Scientist: The target is the DUF2384 domain-containing protein from Dyella solisilvae.

Target sequence: MPHQNEFPSTDFARKARSPMADLDRVILAASEVALDRRKVMEWLEEPLAAFRGKTPLQLVAEGQADDLLAYIASVESGFVG

Starting minibinder: MEEEESEEAAIRRFRRIIRFLIELFIEEVRESKLSPKELIELIKDFIKVVLYLLRYFLELLEEEEEEEEEQ

This is the structural model for those sequences.
């Protein structure tokens, strides 16, 4: 039986970023490119063609927040389109 | 149709997003075996996101009501 002499397992290092922190960053990134902050909430539930119709909320839940953030950065002026 | 979303529709969207966040929170707690300190940090992140969304939600409701009163 382990004696707690081991530090937290390195297996958790791959999941260093929480889904809540990822979502917070996604919301902030979307707000920076959107002229109307009210549309961010609608966008969170809008299916994205670039992601086979998945919504931003679904992408974060599936662990694809990094891909979504890169997408937002790549379409700075064409945020919704 | 008339493009007017009722306050009920806006409230329903907000509740749906909050429920989704709660499910993410619970899943993270169950799968990651967080320490008490890590759990506190997750709760802080959860609250921060909820406050952002609540602010956006309230601004949306206030802006619609103010426009009608000015007319």
């Amino acid at each position: 039986m382990p004696h707690q002499n081991e530090f937290p397992s390195t297996d958790f290092a791959r999941k260093a970023r929480s889904p809540m922190a990822d979502l917070d960053r996604v919301i902030l990134a979307a707000s920076e490119v959107a002229l109307d902050r009210r549309k961010v909430m609608e966008w969170l539930e809008e299916p994205l063609a670039a992601f086979r119709g998945k919504t931003p909320l679904q992408l974060v839940a599936e662990g694809q927040a990094d891909d979504l953030l890169a997408y937002i950065a790549s379409v700075e002026s064409g945020f919704v389109g | 149709m008339e493009e007017e979303e009722s306050e009920e529709a806006a409230i329903r969207r907000f509740r749906r997003i909050i429920r989704f966040l709660i499910e993410l929170f619970i899943e993270e707690v169950r799968e990651s075996k967080l320490s008490p300190k890590e759990l506190i940090e997750l709760i802080k992140d959860f609250i921060k996101v909820v406050l952002y969304l609540l602010r956006y939600f309230l601004e949306l409701l206030e802006e619609e009501e103010e426009e009608e009163e000015e007319q």

Colleague: All structures and binding effects here are computed from modelled interfaces, not measured.

Scientist: The first step is Tyr56Phe. The binder's Tyr56 hydrogen-bonds to target Ser31 and packs against Arg37, Val40 and Met41. What happens?

Colleague: It ranks about level with the starting design, which remains the reference, our best so far. Phe56 loses the hydrogen bond but keeps the packing and adds target Ile27, so the hydroxyl seems dispensable.

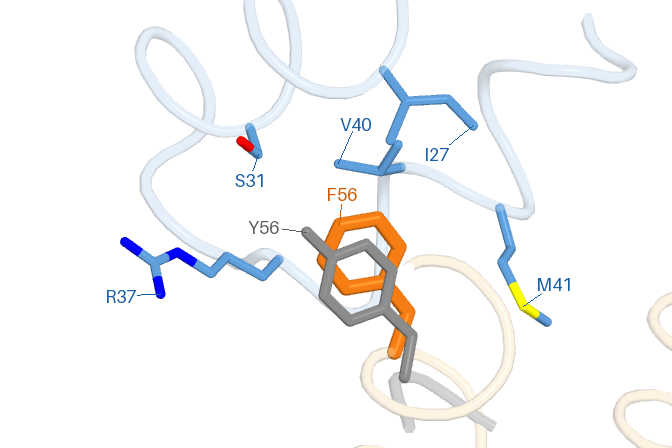
Tyr56Phe beside target Ile27, Ser31, Arg37, Val40 and Met41, with the old side chain gray, the new one orange and target residues blue. Each close-up shows one of several predicted models, with close polar atoms joined by dashes; the text counts only contacts that most of the models share.

Scientist: And Glu5Tyr/Leu21Phe? Glu5, in a loop, has no lasting contact, while Leu21 rests on target Met20 and Leu23.

Colleague: That gives a large predicted loss, with no reliable binding pose. The ring may crowd position 21, though the two swaps aren't separated.

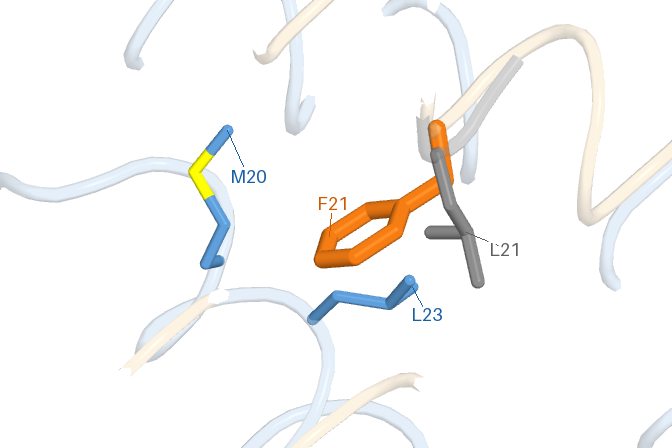
Leu21Phe with target Met20 and Leu23.

Scientist: What about Phe20Val/Glu28Phe/Asp45Met/Leu53Tyr? On the target, Phe20 touches Leu57 and Ala61, Glu28 touches Pro19, Asp45 touches Met20, and Leu53 touches Ile27.

Colleague: It scores far below the reference and cannot be placed with confidence. Reshaping so much of the interface probably spoils the fit, but no single swap can be blamed.

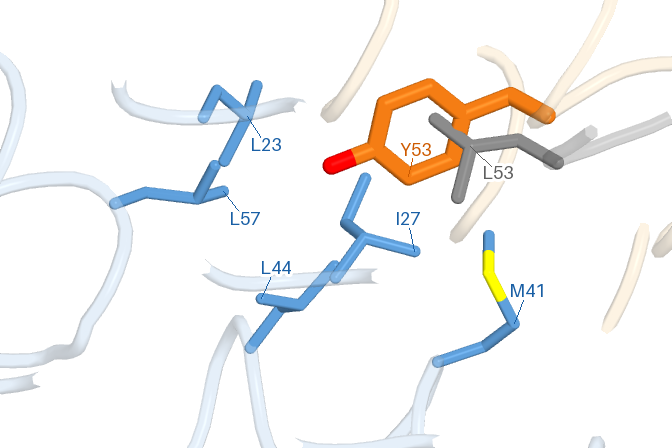
Leu53Tyr among target Leu23, Ile27, Met41, Leu44 and Leu57.

Scientist: Next is Phe14Asn/Leu21Phe/Phe25His/Leu60Glu. Phe14 lies on target Met41 and Leu60 on Arg38; Leu21 is as before, and Phe25 grazes target Met20.

Colleague: This is predicted to bind far more weakly, again without a dependable pose. Phe21 recurs, which adds suspicion, but making nonpolar positions polar could also be responsible.

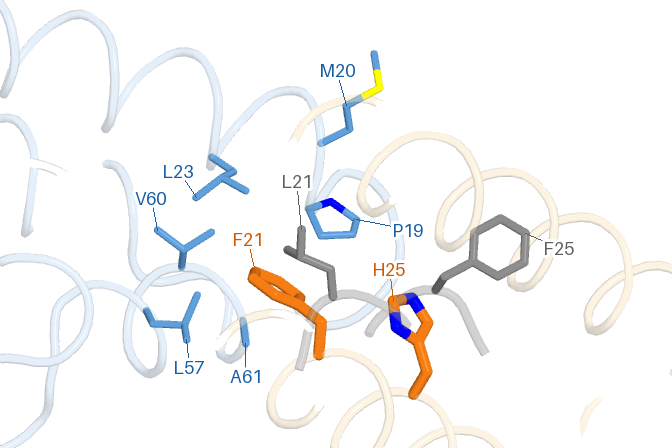
Leu21Phe/Phe25His near target Pro19, Met20, Leu23 and Leu57.

Scientist: How does Phe20Tyr/Phe25Ile fare? Those rings sit against target Leu57 and Ala61, and at the edge of Met20, respectively.

Colleague: It ranks far lower, and its placement is uncertain. A hydroxyl may suit that nonpolar patch poorly, or Phe25 may support the binder's fold.

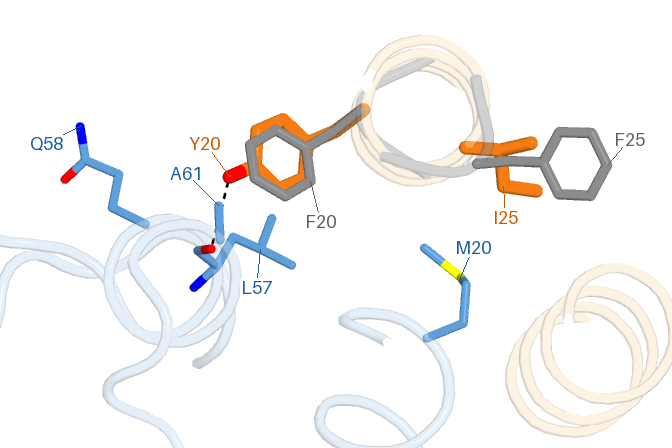
Phe20Tyr/Phe25Ile near target Met20, Leu57, Gln58 and Ala61.

Scientist: And Leu60Thr, where the leucine leans on target Arg38?

Colleague: There is little predicted change, so the reference stays. Threonine keeps the contact, suggesting that a large side chain isn't needed there.

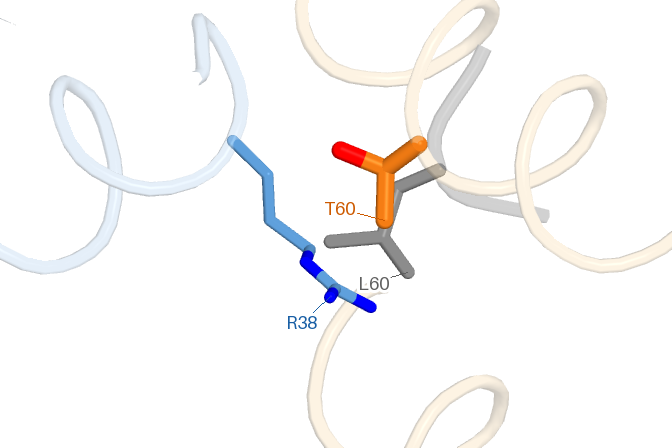
Leu60Thr beside target Arg38.

Scientist: Now Tyr56Phe/Phe57Leu. Tyr56 still bonds to target Ser31 and covers Arg37, Val40 and Met41, while Phe57 only brushes Met41.

Colleague: The pair ranks higher and becomes the reference. Phe56 reaches target Ile27, binder Leu53 meets target Met41, and the new leucine remains marginal. Since Tyr56Phe alone is neutral, the gain presumably needs Phe57Leu, though the contacts don't show why.

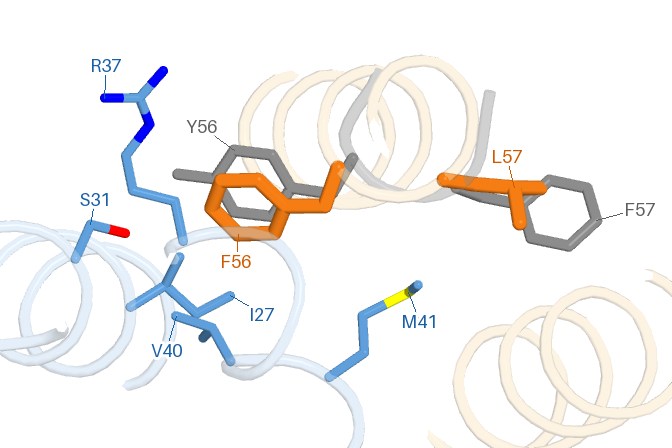
Tyr56Phe/Phe57Leu with target Ile27, Ser31, Arg37, Val40 and Met41.

Scientist: What of Lys48Glu/Glu63Gln? Lys48 hardly reaches target Asp24, and Glu63 forms a salt bridge with target Arg38.

Colleague: It scores about the same and isn't kept. Glu48 puts a like charge near Asp24, and Gln63 retains only packing on Arg38. A new backbone hydrogen bond between binder Val49 and target Asp24 may compensate.

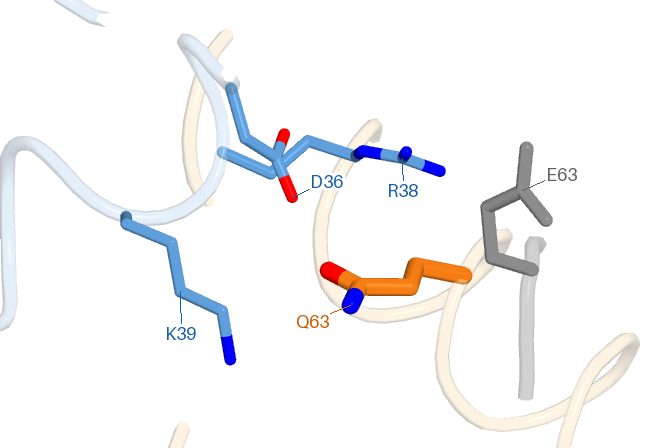
Glu63Gln near target Asp36, Arg38 and Lys39.

Scientist: Then Leu21Ala, at the position facing target Met20 and Leu23?

Colleague: It is predicted to bind more tightly and is carried forward. Alanine scarcely contacts either residue, but binder Glu28 gains a hydrogen bond to target Ser18, and binder Val49 reaches target Ile27. Although some other contacts go, less bulk probably lets the helices settle better.

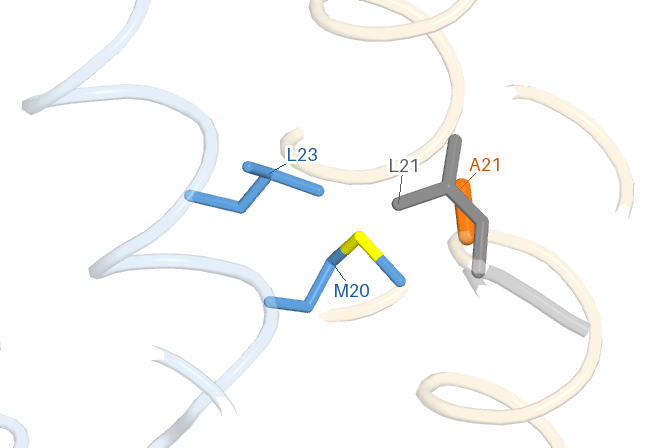
Leu21Ala facing target Met20 and Leu23.

Scientist: And Arg16Lys/Ile17Ala? Arg16 pairs with target Glu45, and Ile17 nestles against Met41, Leu44 and Glu45.

Colleague: That is computed to be strongly unfavorable. Lys16 touches Glu45 without the salt bridge, and Ala17 loses steady contact. Both the charge pair and the nonpolar filling may matter.

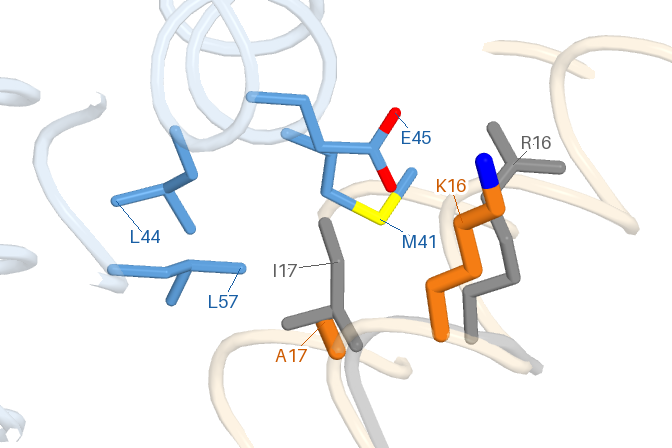
Arg16Lys/Ile17Ala near target Met41, Leu44, Glu45 and Leu57.

Scientist: How about Ile17Val/Glu28Leu? Ile17 sits as before, and Glu28 hydrogen-bonds to target Ser18 and the backbone of Met20.

Colleague: It ranks lower. Val17 touches target Glu45 and Leu57 but gives up Met41 and Leu44, while Leu28 rests on target Pro19 and cannot make those hydrogen bonds. Either could explain the drop.

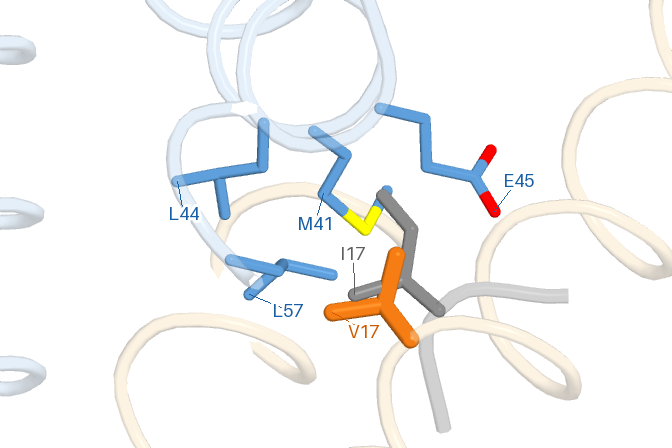
Ile17Val with target Met41, Leu44, Glu45 and Leu57.

Scientist: Next comes Arg16Ser/Glu28Met/Glu41Gln/Phe56Glu. Arg16 and Glu28 make the bonds just described, Glu41 pairs with target Lys15, and Phe56 spans target Ile27, Ser31, Arg37, Val40 and Met41.

Colleague: The result is a predicted loss. Ser16 still hydrogen-bonds to target Glu45, but Met28 only packs and Gln41 disengages. Glu56 bridges to target Arg37 while leaving Ile27, Ser31 and Val40, apparently too little to repay the combined losses.

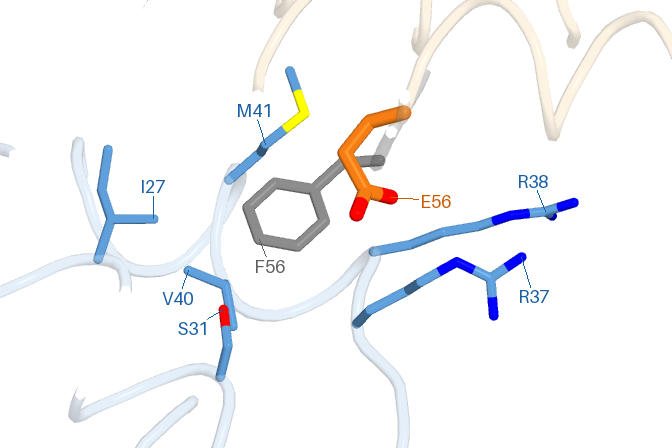
Phe56Glu amid target Ile27, Ser31, Arg37, Val40 and Met41.

Scientist: And Asp45Gln/Phe46Tyr? Both residues touch target Met20. Asp45 also contacts target Ala21, pairs with Lys15 and lies close to the like-charged Asp24.

Colleague: It scores below the reference. Gln45 keeps only target Ala21, while Tyr46 stays on Met20. Lost contacts at 45, or a hydroxyl in nonpolar surroundings, may outweigh the relief from repulsion.

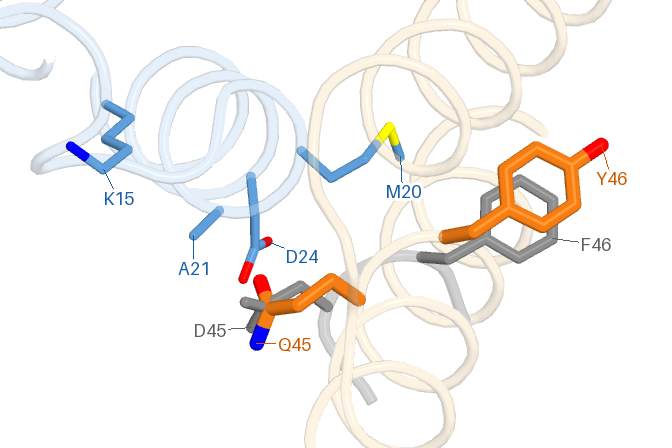
Asp45Gln/Phe46Tyr with target Lys15, Met20, Ala21 and Asp24.

Scientist: What about Phe14Tyr/Ala21Val/Leu24Lys/Leu60Ile? On the target, Phe14 contacts Met41, Ala21 skims Met20 and Leu23, Leu24 contacts Pro19, and Leu60 contacts Arg38.

Colleague: Predicted binding is essentially unchanged, and the reference holds. Tyr14, Lys24 and Ile60 make only faint contact, but Val21 packs on target Met20 and binder Tyr52 bonds to target Ser31. Gains and losses may cancel.

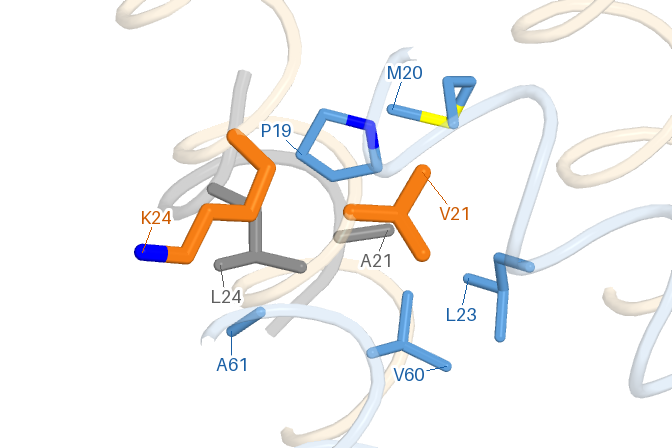
Ala21Val/Leu24Lys near target Pro19, Met20, Leu23 and Ala61.

Scientist: And Glu59Asp/Glu63His? Glu59 is only just in reach of target Arg37, and Glu63 has its salt bridge to Arg38.

Colleague: A predicted gain makes this the new reference. Asp59 forms a salt bridge with Arg37, while His63 hydrogen-bonds to Arg38 and packs against it. Engaging both arginines plausibly helps, though the swaps share the credit.

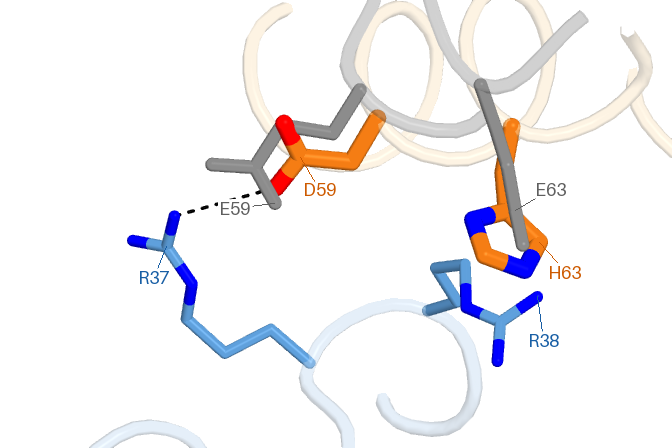
Glu59Asp/Glu63His with target Arg37 and Arg38.

Scientist: Now Phe14Lys/Glu28Tyr/Phe56Ile/Leu60Asp. Phe14 and Leu60 rest on target Met41 and Arg38, Glu28 bonds to Ser18 and Met20, and Phe56 covers Ile27, Ser31, Val40 and Met41.

Colleague: It ranks far lower. Lys14 and Asp60 lose steady contact, Tyr28 packs without the hydrogen bonds, and Ile56 touches only target Arg37 and Met41. Several anchors seem to weaken together.

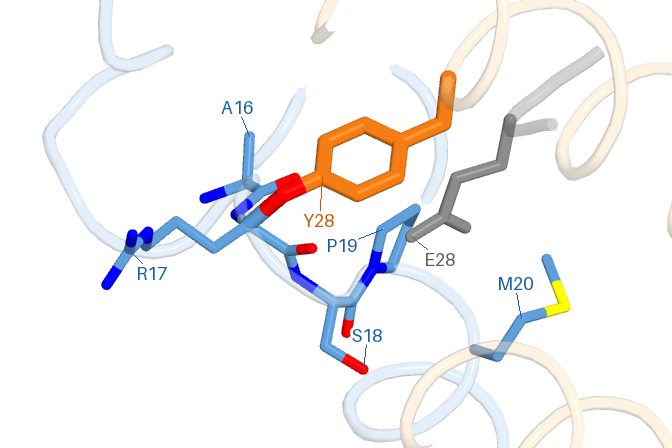
Glu28Tyr near target Arg17, Ser18, Pro19 and Met20.

Scientist: What does Asp45Ser do? The aspartate touches target Met20 and Ala21, close to Asp24's negative charge.

Colleague: It scores level with the reference and isn't adopted. Ser45 packs on target Met20 and Asp24 without repulsion, but binder Asp59 loses its bridge to target Arg37, perhaps offsetting that.

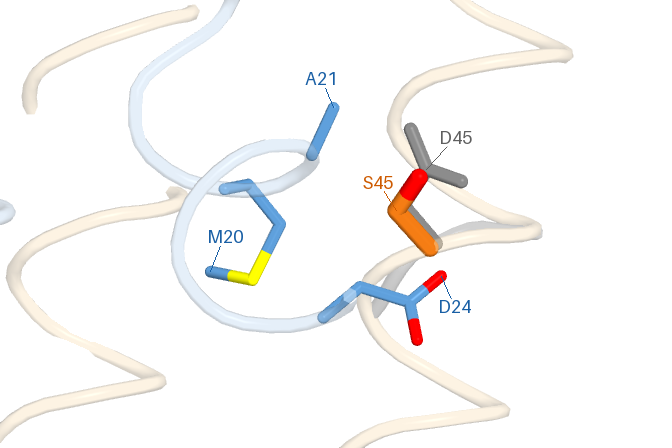
Asp45Ser beside target Met20, Ala21 and Asp24.

Scientist: And Arg13Tyr/Ile17Tyr/Asp45Val/Leu53Trp? Arg13 pairs with target Glu45 and touches Met41 and Glu42. Ile17 and Leu53 also meet Met41, and Asp45 sits as before.

Colleague: That is computed to be highly unfavorable, with no trustworthy pose. The large rings may overcrowd the area around target Met41, and a charge pair is removed as well.

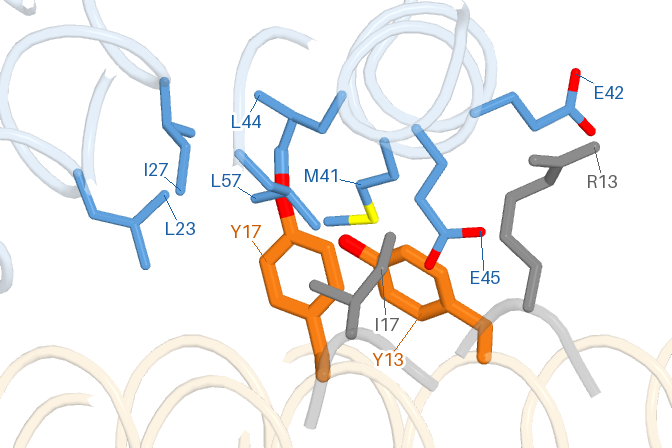
Arg13Tyr/Ile17Tyr near target Met41, Glu42, Leu44, Glu45 and Leu57.

Scientist: How about Asp45Ser/Lys48Arg/Asp59Glu/Glu64Ile? Asp45 is near target Asp24, Lys48 now pairs with that residue, Asp59 pairs with target Arg37, and Glu64 has no steady partner.

Colleague: It is predicted to bind more tightly and becomes the reference. Ser45 removes the like charge, Arg48 keeps the salt bridge, and binder Tyr52 gains a hydrogen bond to target Asp24. The restored Glu59 bridges to target Arg37 and packs on Arg38, while Ile64 stays clear. Asp45Ser alone is neutral, so the gain probably needs at least one of the others.

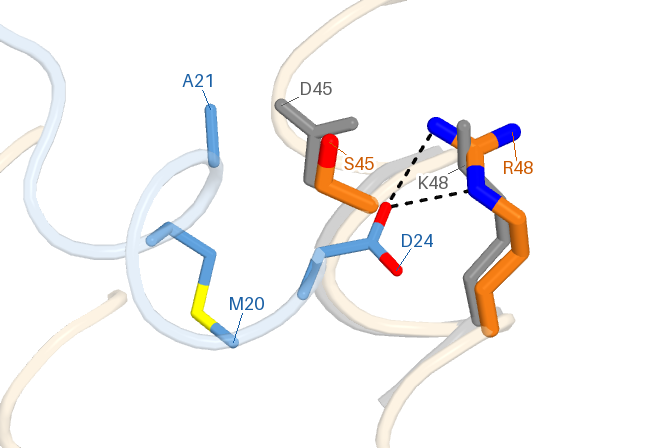
Asp45Ser/Lys48Arg with target Met20, Ala21 and Asp24.

Scientist: Which design is best overall?

Colleague: That one, which ranks far above the start and has a confidently modelled interface. It carries Leu21Ala/Asp45Ser/Lys48Arg/Tyr56Phe/Phe57Leu/Glu63His/Glu64Ile.

Final sequence: MEEEESEEAAIRRFRRIIRFAIELFIEEVRESKLSPKELIELIKSFIRVVLYLLRFLLELLEHIEEEEEEQ

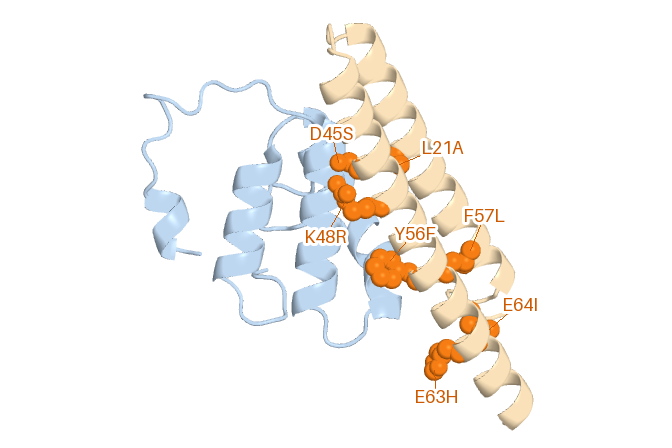
The whole final complex, with the target pale blue, the binder pale orange and side chains that differ from the start as orange spheres.

Scientist: So what does this target want from a binder?

Colleague: The predictions favor two helices presenting closely fitted nonpolar side chains. Binder Phe14, Ile17, Leu53 and Phe56 gather around target Met41, Phe20 covers target Leu23, Leu57 and Ala61, and Phe46 and Val49 meet target Met20. Position 21 does best small, and leucine is favored at binder position 57 alongside Phe56.

Around that core, they favor matched polar partners: binder Arg13 and Arg16 for target Glu45, Glu28 for target Ser18 and the Met20 backbone, Arg48 and Tyr52 with a neutral Ser45 for target Asp24, and an acid at 59 with His63 for target Arg37 and Arg38. Position 60 tolerates threonine.

They disfavor designs that put large rings at 17, 21 or 53, shrink Ile17, replace Phe20, strip Glu28's hydrogen bonds or give up the ring at 56. Those warnings come from combined swaps, so each individual penalty remains uncertain.